The target was dihydrofolate reductase from Thiothrix, the enzyme that reduces dihydrofolate to tetrahydrofolate. The site covered by the binder combined several short helical stretches with the loops around them, and presented hydrophobic side chains, exposed backbone and some charged residues.

Target sequence: MISLIAAMTKVEHVIGDQGKMPWHLPADLAWFKQHTVDKPIIMGRKTWQSLGCVLPSRRNIVVSSDTRLKLVPQLECVQDPQAALDLVATSPEVMIIGGAQLYAYFLPQAQRMYLSFIDAKLKGDTVFPAYQAQDWRLVQEQNFLADAKNPYNYSFTIYERL

Starting design, a helical minibinder of 82 residues: NEDERFREMMIRLLREAKEGRLDEEEGERLLEELLEEFGFEDEEVREVFQEEVRNMFRNGTFEFIAYMYLPDEEYEELFGRR

Modelled complex:
Amino acid sequence: MISLIAAMTKVEHVIGDQGKMPWHLPADLAWFKQHTVDKPIIMGRKTWQSLGCVLPSRRNIVVSSDTRLKLVPQLECVQDPQAALDLVATSPEVMIIGGAQLYAYFLPQAQRMYLSFIDAKLKGDTVFPAYQAQDWRLVQEQNFLADAKNPYNYSFTIYERL
Amino acid sequence: NEDERFREMMIRLLREAKEGRLDEEEGERLLEELLEEFGFEDEEVREVFQEEVRNMFRNGTFEFIAYMYLPDEEYEELFGRR
Repeated sequence: MISLIAAMTKVEHVIGDQGKMPWHLPADLAWFKQHTVDKPIIMGRKTWQSLGCVLPSRRNIVVSSDTRLKLVPQLECVQDPQAALDLVATSPEVMIIGGAQLYAYFLPQAQRMYLSFIDAKLKGDTVFPAYQAQDWRLVQEQNFLADAKNPYNYSFTIYERL
Repeated sequence: NEDERFREMMIRLLREAKEGRLDEEEGERLLEELLEEFGFEDEEVREVFQEEVRNMFRNGTFEFIAYMYLPDEEYEELFGRR
């Protein structure tokens, strides 16, 4: 099963600005960890560059033509998105963690989306790909107000493909 | 074993860099020392790791990586206060 996981602004669906996460939201870090630990994660080159390190307790796969990435311990590097799927064919759920090009590539094939919506107006150069609301059923939604550690209102949602 | 050595080196880097007290240049110097200490000697491997750490400082993902690597109590001690 292919799943997308993304955090974005509530209205504009901004997911990044020049390779940088435009907000600080510890609750979203916990949500991301909860839903990716012990699952393969697949990312594009720009997402890898923004992370700068493998994430522990999960299989890390990057889609990039940079063959030097094969030198990174615990990182698997493939040159196209289909090859990434072939590596994880036996996994019950694989997580696409970005960026926009991989989201767009995998969205037609995805069965589940873990979406975080942050109530913030931030400018960014990258947005989550458009999807058809009639194709997806909201199966879980949790809404939160800002607090001392989390300076935005936010929600966590899970969508499943109809 | 190489995976455990890499993980341990990253934990050391995260602990010593504490909430971004190091700038990018200091972080690269610290990584150079840790790469030697943990026995990562291949020049191409070292260059790749240095590029990775440089990106963490430039992109502000250091706290995210620390959250993924460190025990909850230690993360809160190092990054929990703003």

Every structure and outcome below reflects a computed picture of the interface, and none was measured in a laboratory.

In the starting design, binder helix 4 lay against target Leu29, Phe32 and the segment from Ser50 to Pro56. Helices 1 and 3 met parts of that segment and the target stretch from Arg68 to Gln74. Each mutant was made from, and compared with, the best design so far, called the reference.

The first mutant combined p.Glu2Met and p.Glu63Leu. Binder Glu2, in helix 1, had rested against target Pro73, while Glu63, in helix 4, had only grazed target His24. The predicted effect on binding, relative to the starting design, was essentially nil. Met2 still met Pro73, Leu63 remained marginal, and binder Met68 gained a contact with target Leu55. Neither position appeared to benefit from a hydrophobic side chain, and the swaps were not kept.

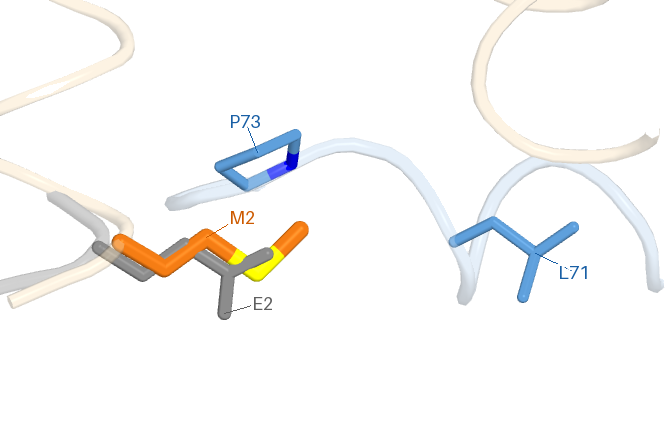
The p.Glu2Met swap beside target Leu71 and Pro73, with the old side chain in gray, the new one in orange and target residues in blue. These views use one predicted model apiece and draw its polar contacts as dashes; the description keeps to bonds found in a majority of the models.

The swap p.Asn59Tyr replaced a helix 3 residue that had hydrogen-bonded to the backbone of target Gln49. Predicted binding went up, and the mutant became the reference. Tyr59 gave up the hydrogen bond and lay against target Gly19, Lys20, Gln49 and Ser50, spanning a loop and a helix. The gain may have come from this broader packing, or from removing an amide that was costly to shield from water.

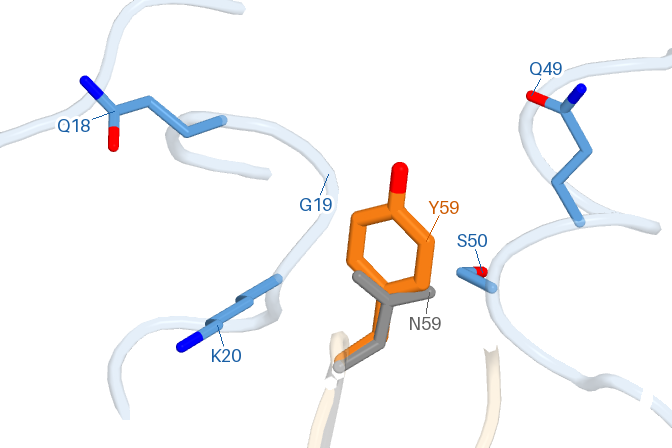
The p.Asn59Tyr swap with target Gln18, Gly19, Lys20, Gln49 and Ser50.

Next, p.Tyr59Gly removed the ring that had covered target Gly19, Lys20, Gln49 and Ser50. Edited in this way, the binder was expected to bind about as strongly as the reference, which retained Tyr59. Gly59 made only glancing contact with Gly19, Lys20 and Ser50. Ring packing alone therefore did not explain the earlier gain. Loss of the asparagine may have mattered, or glycine may have compensated through its backbone freedom near the end of the helix.

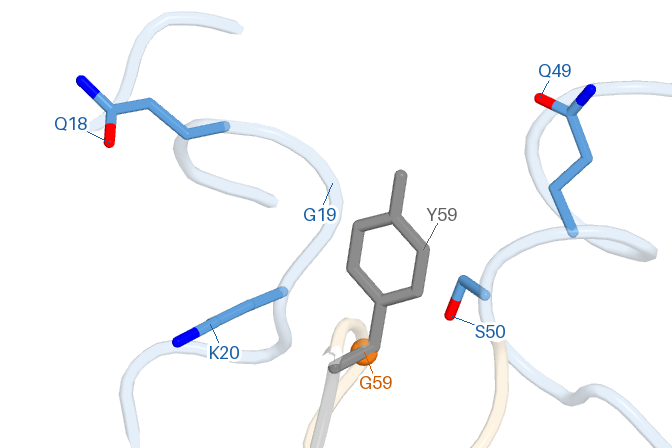
The p.Tyr59Gly swap with target Gln18, Gly19, Lys20, Gln49 and Ser50.

In helix 4, the binder was changed by p.Tyr69Ile. Tyr69 had packed against target Cys53 and Pro56 and formed a hydrogen bond to the backbone of target Val54. What followed in the prediction was impaired binding, and the swap was dropped. Ile69 reached only Pro56, and binder Met68 lost its own contact with that proline. A shorter, branched side chain without a hydroxyl probably could not secure this loop as tyrosine had.

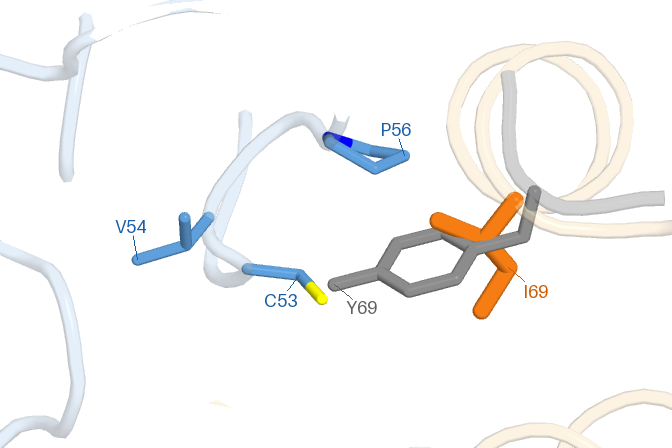
The p.Tyr69Ile swap with target Cys53, Val54 and Pro56.

The p.Phe64His mutant altered a helix 4 residue that had sat among target Leu29, Phe32, Leu51 and Leu55. The predicted call was reduced binding, so Phe64 stayed. His64 retained contact with Leu29 alone. Histidine is aromatic but smaller and more polar than phenylalanine, and it was probably a poor match for a hydrocarbon patch that offered its ring nitrogens no partners.

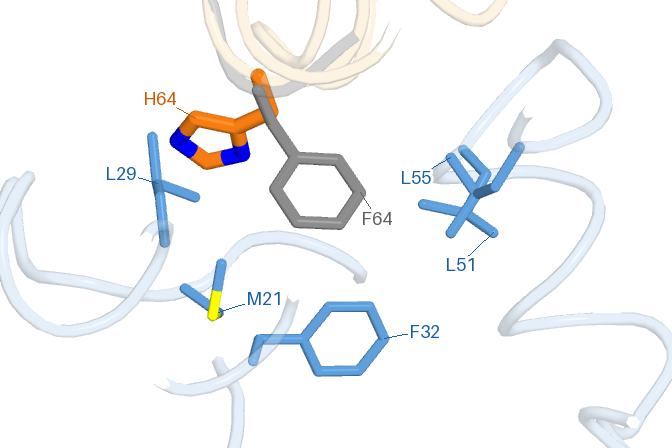
The p.Phe64His swap with target Met21, Leu29, Phe32, Leu51 and Leu55.

The swap p.Glu63Lys reversed the charge of a residue that had lightly brushed target His24, Pro26 and Leu29. Relative to the reference, it did essentially nothing to computed binding and was not adopted. Lys63 had no persistent contact with the target. Together with the earlier leucine swap, this suggested a rim position where side-chain chemistry counted for little.

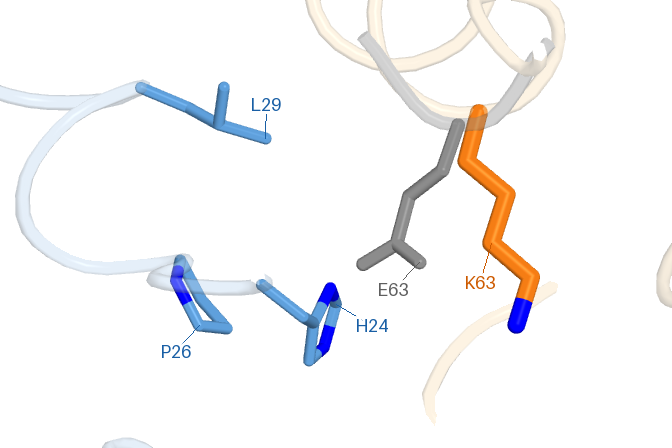
The p.Glu63Lys swap with target His24, Pro26 and Leu29.

In helix 3, p.Met56Phe replaced a methionine that had lain against target Gly52. Predicted binding fell sharply, and the reference was retained. The mutant could not be placed reliably on the target, so no new contacts could be assigned. Because glycine has no side chain, Met56 had approached the target backbone itself, and a rigid ring may not have fitted a space that suited a flexible, unbranched chain.

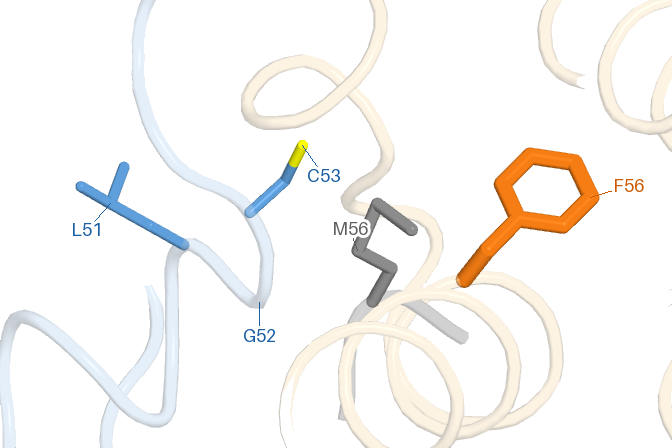
The p.Met56Phe swap, laid onto the earlier design's pose, with target Leu51, Gly52 and Cys53.

Another mutant paired p.Phe6Leu with p.Tyr69Leu. In the reference, Phe6 of helix 1 touched target Cys53 and Val54, while Tyr69 met Cys53 and Pro56 and bonded to the Val54 backbone. With both swaps, the binder was expected to bind far less strongly, and neither was kept. No dependable bound arrangement emerged. Removing two aromatic residues from the same target loop plausibly undermined it as an anchor, although the share of each swap could not be separated.

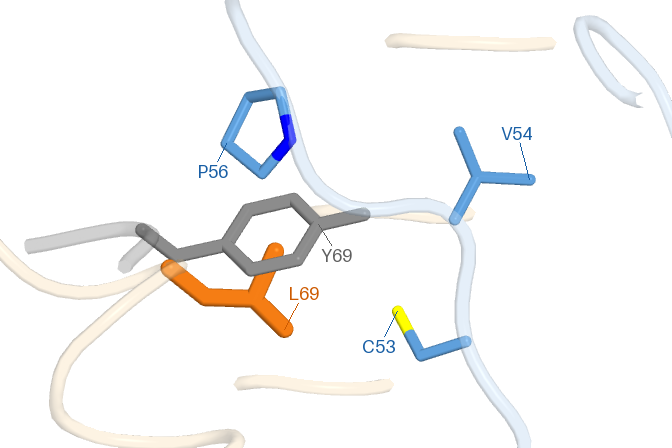
The p.Tyr69Leu swap with target Cys53, Val54 and Pro56.

The binder was then changed by p.Tyr67Leu together with p.Tyr69Leu. Tyr67, in helix 4, had covered target Leu29, Ala30 and Lys33, and Tyr69 had held target Cys53, Val54 and Pro56. The modelled consequence was severe impairment, and the reference stood. Here too the position of the binder was uncertain. The p.Tyr69Leu swap common to both double mutants was a likely contributor, but it was never tested alone, so the individual importance of Phe6 and Tyr67 remained unresolved.

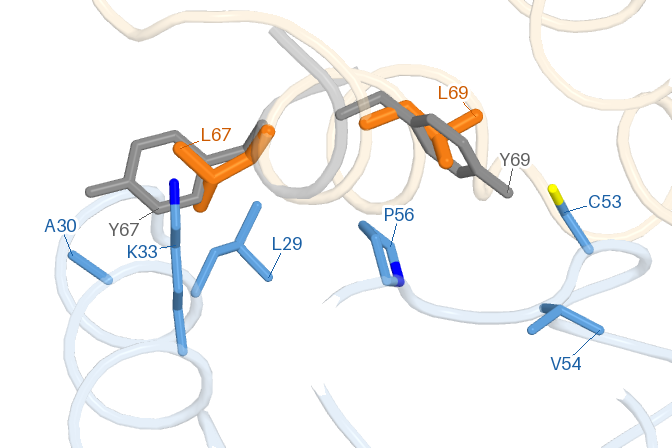
The p.Tyr67Leu and p.Tyr69Leu swaps with target Leu29, Ala30, Lys33, Cys53, Val54 and Pro56.

The swaps p.Leu31Met and p.Thr61Ser were examined together. Binder Leu31, in helix 2, had no lasting target contact, whereas Thr61, in helix 4, touched target Ser50 and hydrogen-bonded to the backbone of Ser50 and Leu51. The prediction was enhanced binding, and both swaps entered the reference. Met31 likewise stayed off the target. Ser61 preserved the hydrogen bonds and shifted its packing to Leu51, which binder Ile65 now also reached. Losing the threonine methyl group may have let helix 4 settle more favorably, but an effect of Met31 within the binder could not be excluded.

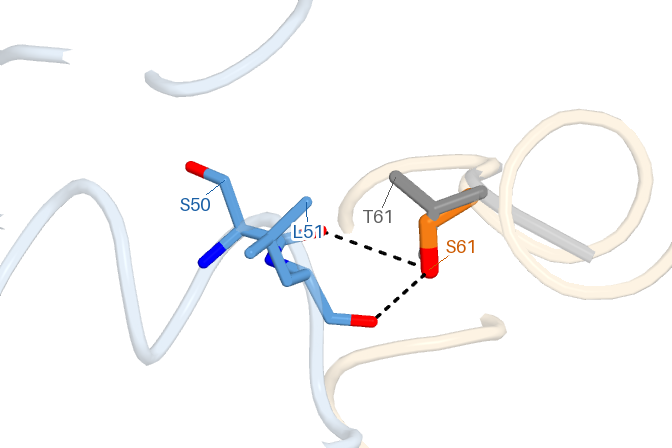
The p.Thr61Ser swap with target Ser50 and Leu51.

The next mutant carried p.Phe64Met and p.Ile65Met, adjacent in helix 4. Phe64 had contacted target Leu29, Phe32, Leu51 and Leu55, and Ile65 had contacted target Leu51 and Cys53. The pair made essentially no difference to predicted binding and was not carried forward. Met64 kept only Leu29 and Leu55, Met65 added Leu55 to the contacts of isoleucine, and binder Tyr59 lost target Lys20. Methionine may have been tolerated at position 64, unlike histidine, because it remained nonpolar, though compensation by Met65 was also possible.

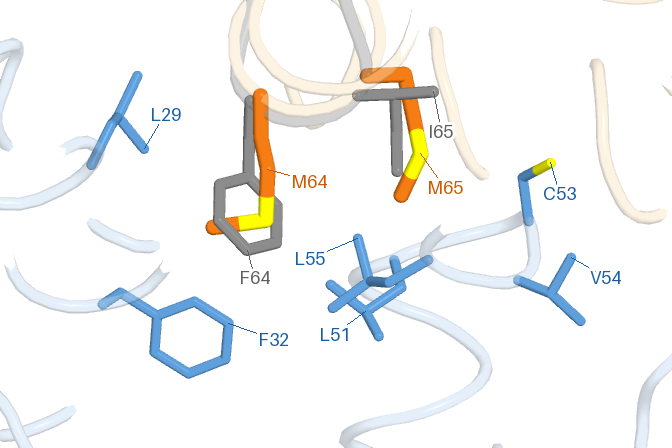
The p.Phe64Met and p.Ile65Met swaps with target Leu29, Phe32, Leu51, Cys53, Val54 and Leu55.

The swap p.Asn55Asp changed a helix 3 residue that rested on target Gln49. Computed binding went down, and Asn55 was retained. Asp55 still touched Gln49, so the contacts did not account for the loss. One possibility was that a carboxylate paid more than a neutral amide of similar shape for being partly withdrawn from water.

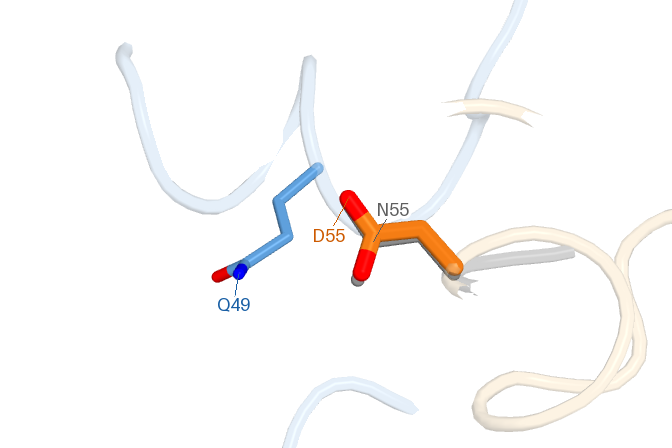
The p.Asn55Asp swap with target Gln49.

With p.Tyr59Phe, the hydroxyl was removed from a ring that by then lay against target Gln18, Gly19, Lys20, Gln49 and Ser50. So edited, the binder was predicted to bind about as strongly as before, and the reference kept its tyrosine. Phe59 met the same target residues. The hydroxyl thus appeared dispensable, consistent with the tolerance of glycine at this position.

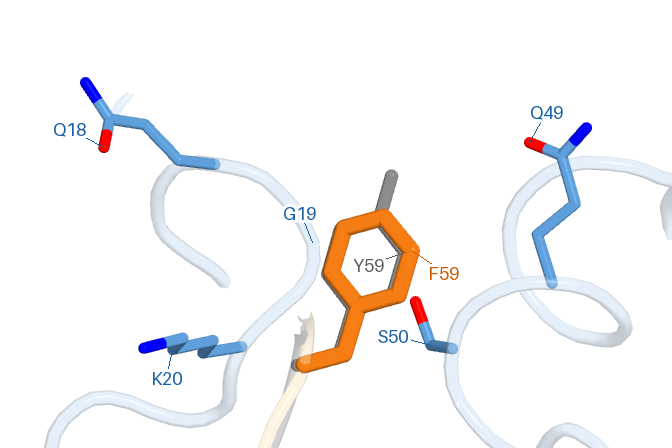
The p.Tyr59Phe swap with target Gln18, Gly19, Lys20, Gln49 and Ser50.

The binder was also changed by p.Asp3Asn combined with p.Tyr69Met. Asp3, in helix 1, had touched target Gln74, and Tyr69 had packed against target Cys53 and Pro56 while bonding to the Val54 backbone. Impaired binding followed in the prediction, and both swaps were discarded. Asn3 kept Gln74, and Met69 kept Cys53 and Pro56 but lacked the hydrogen bond. Elsewhere, binder Glu52 gained a hydrogen bond to target Trp48 and binder Met68 reached target Leu55, while binder Phe6, Glu52 and Tyr59 lost target Val54, Gly52 and Lys20, respectively. The missing Tyr69 hydrogen bond was a plausible cause, in line with the isoleucine result, although these shifts and the second swap prevented a firm assignment.

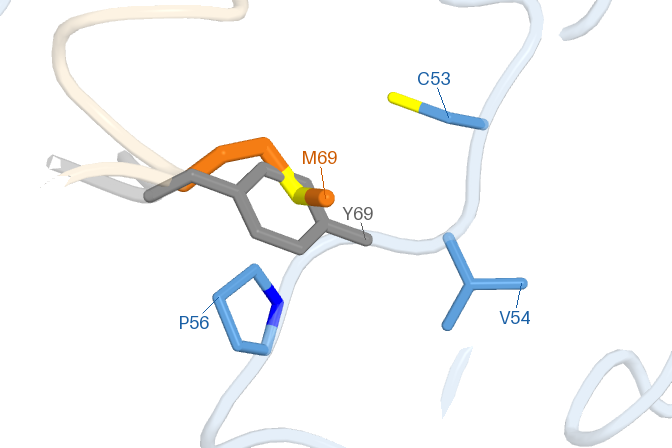
The p.Tyr69Met swap with target Cys53, Val54 and Pro56.

The p.Glu52Met mutant replaced a helix 3 glutamate that had lain against target Trp48 and Gly52. The predicted call was greatly enhanced binding, and this mutant became the reference. Met52 kept those contacts and added target Cys53 and Val72, while binder Ile65 lost target Leu51. The glutamate had probably held a charge in largely nonpolar surroundings. Methionine offered similar reach without that penalty and appeared to fill the space between the two target segments more completely.

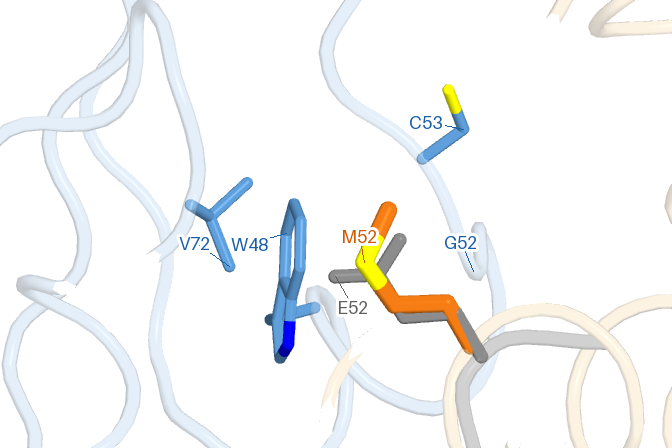
The p.Glu52Met swap with target Trp48, Gly52, Cys53 and Val72.

The swap p.Ile65Met was then made alone, at a residue that now touched only target Cys53. Its modelled effect on binding, relative to the reference, was negligible, and Ile65 stayed. Met65 reached target Leu51 and Leu55 as well as Cys53, but binder Ser61 lost its hydrogen bond to the backbone of target Ser50. The added packing and the lost bond may have offset each other.

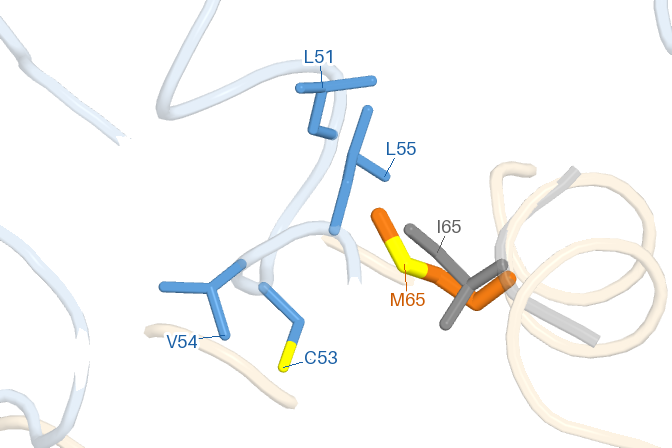
The p.Ile65Met swap with target Leu51, Cys53, Val54 and Leu55.

The best design overall carried p.Leu31Met, p.Glu52Met, p.Asn59Tyr and p.Thr61Ser. Its interface was modelled with confidence, and it was predicted to bind far better than the starting design.

Final sequence: NEDERFREMMIRLLREAKEGRLDEEEGERLMEELLEEFGFEDEEVREVFQEMVRNMFRYGSFEFIAYMYLPDEEYEELFGRR

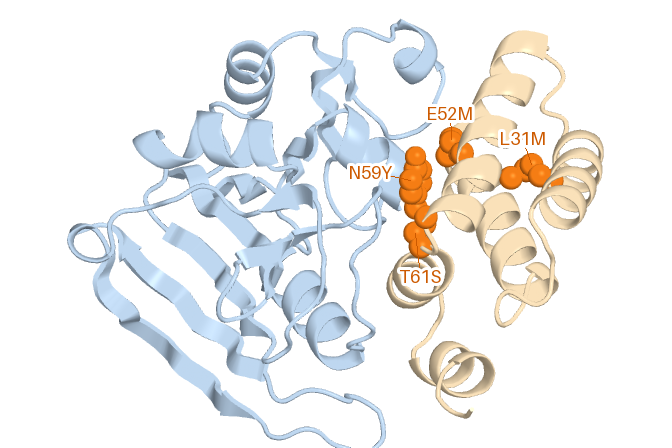
The whole final complex, with the target in pale blue, the binder in pale orange and the side chains that differ from the start as orange spheres.

Taken together, the predictions favored a binder that gripped the target segment from Trp48 to Pro56 through nonpolar packing and hydrogen bonds to its backbone. In binder helix 3, they favored methionine over glutamate at position 52, the largest gain, along with a flexible methionine at 56 and neutral asparagine at 55. At position 59, tyrosine did better than asparagine, but phenylalanine and glycine served about as well as tyrosine. In helix 4, they favored tyrosine at 69, which could both pack and bond to the target Val54 backbone, and a nonpolar residue at 64. A small hydroxyl-bearing serine at 61 was favored in combination with Met31. Binder positions 2, 63 and 65 tolerated the swaps tried.

The changes to avoid, by the same predictions, were a bulky ring at binder position 56, a negative charge at 52 or 55, a polar ring at 64 and an aliphatic replacement for Tyr69. Keeping the aromatic Phe6 and Tyr67 was the cautious choice, since each was replaced only alongside Tyr69, and both of those mutants suffered large losses in predicted binding.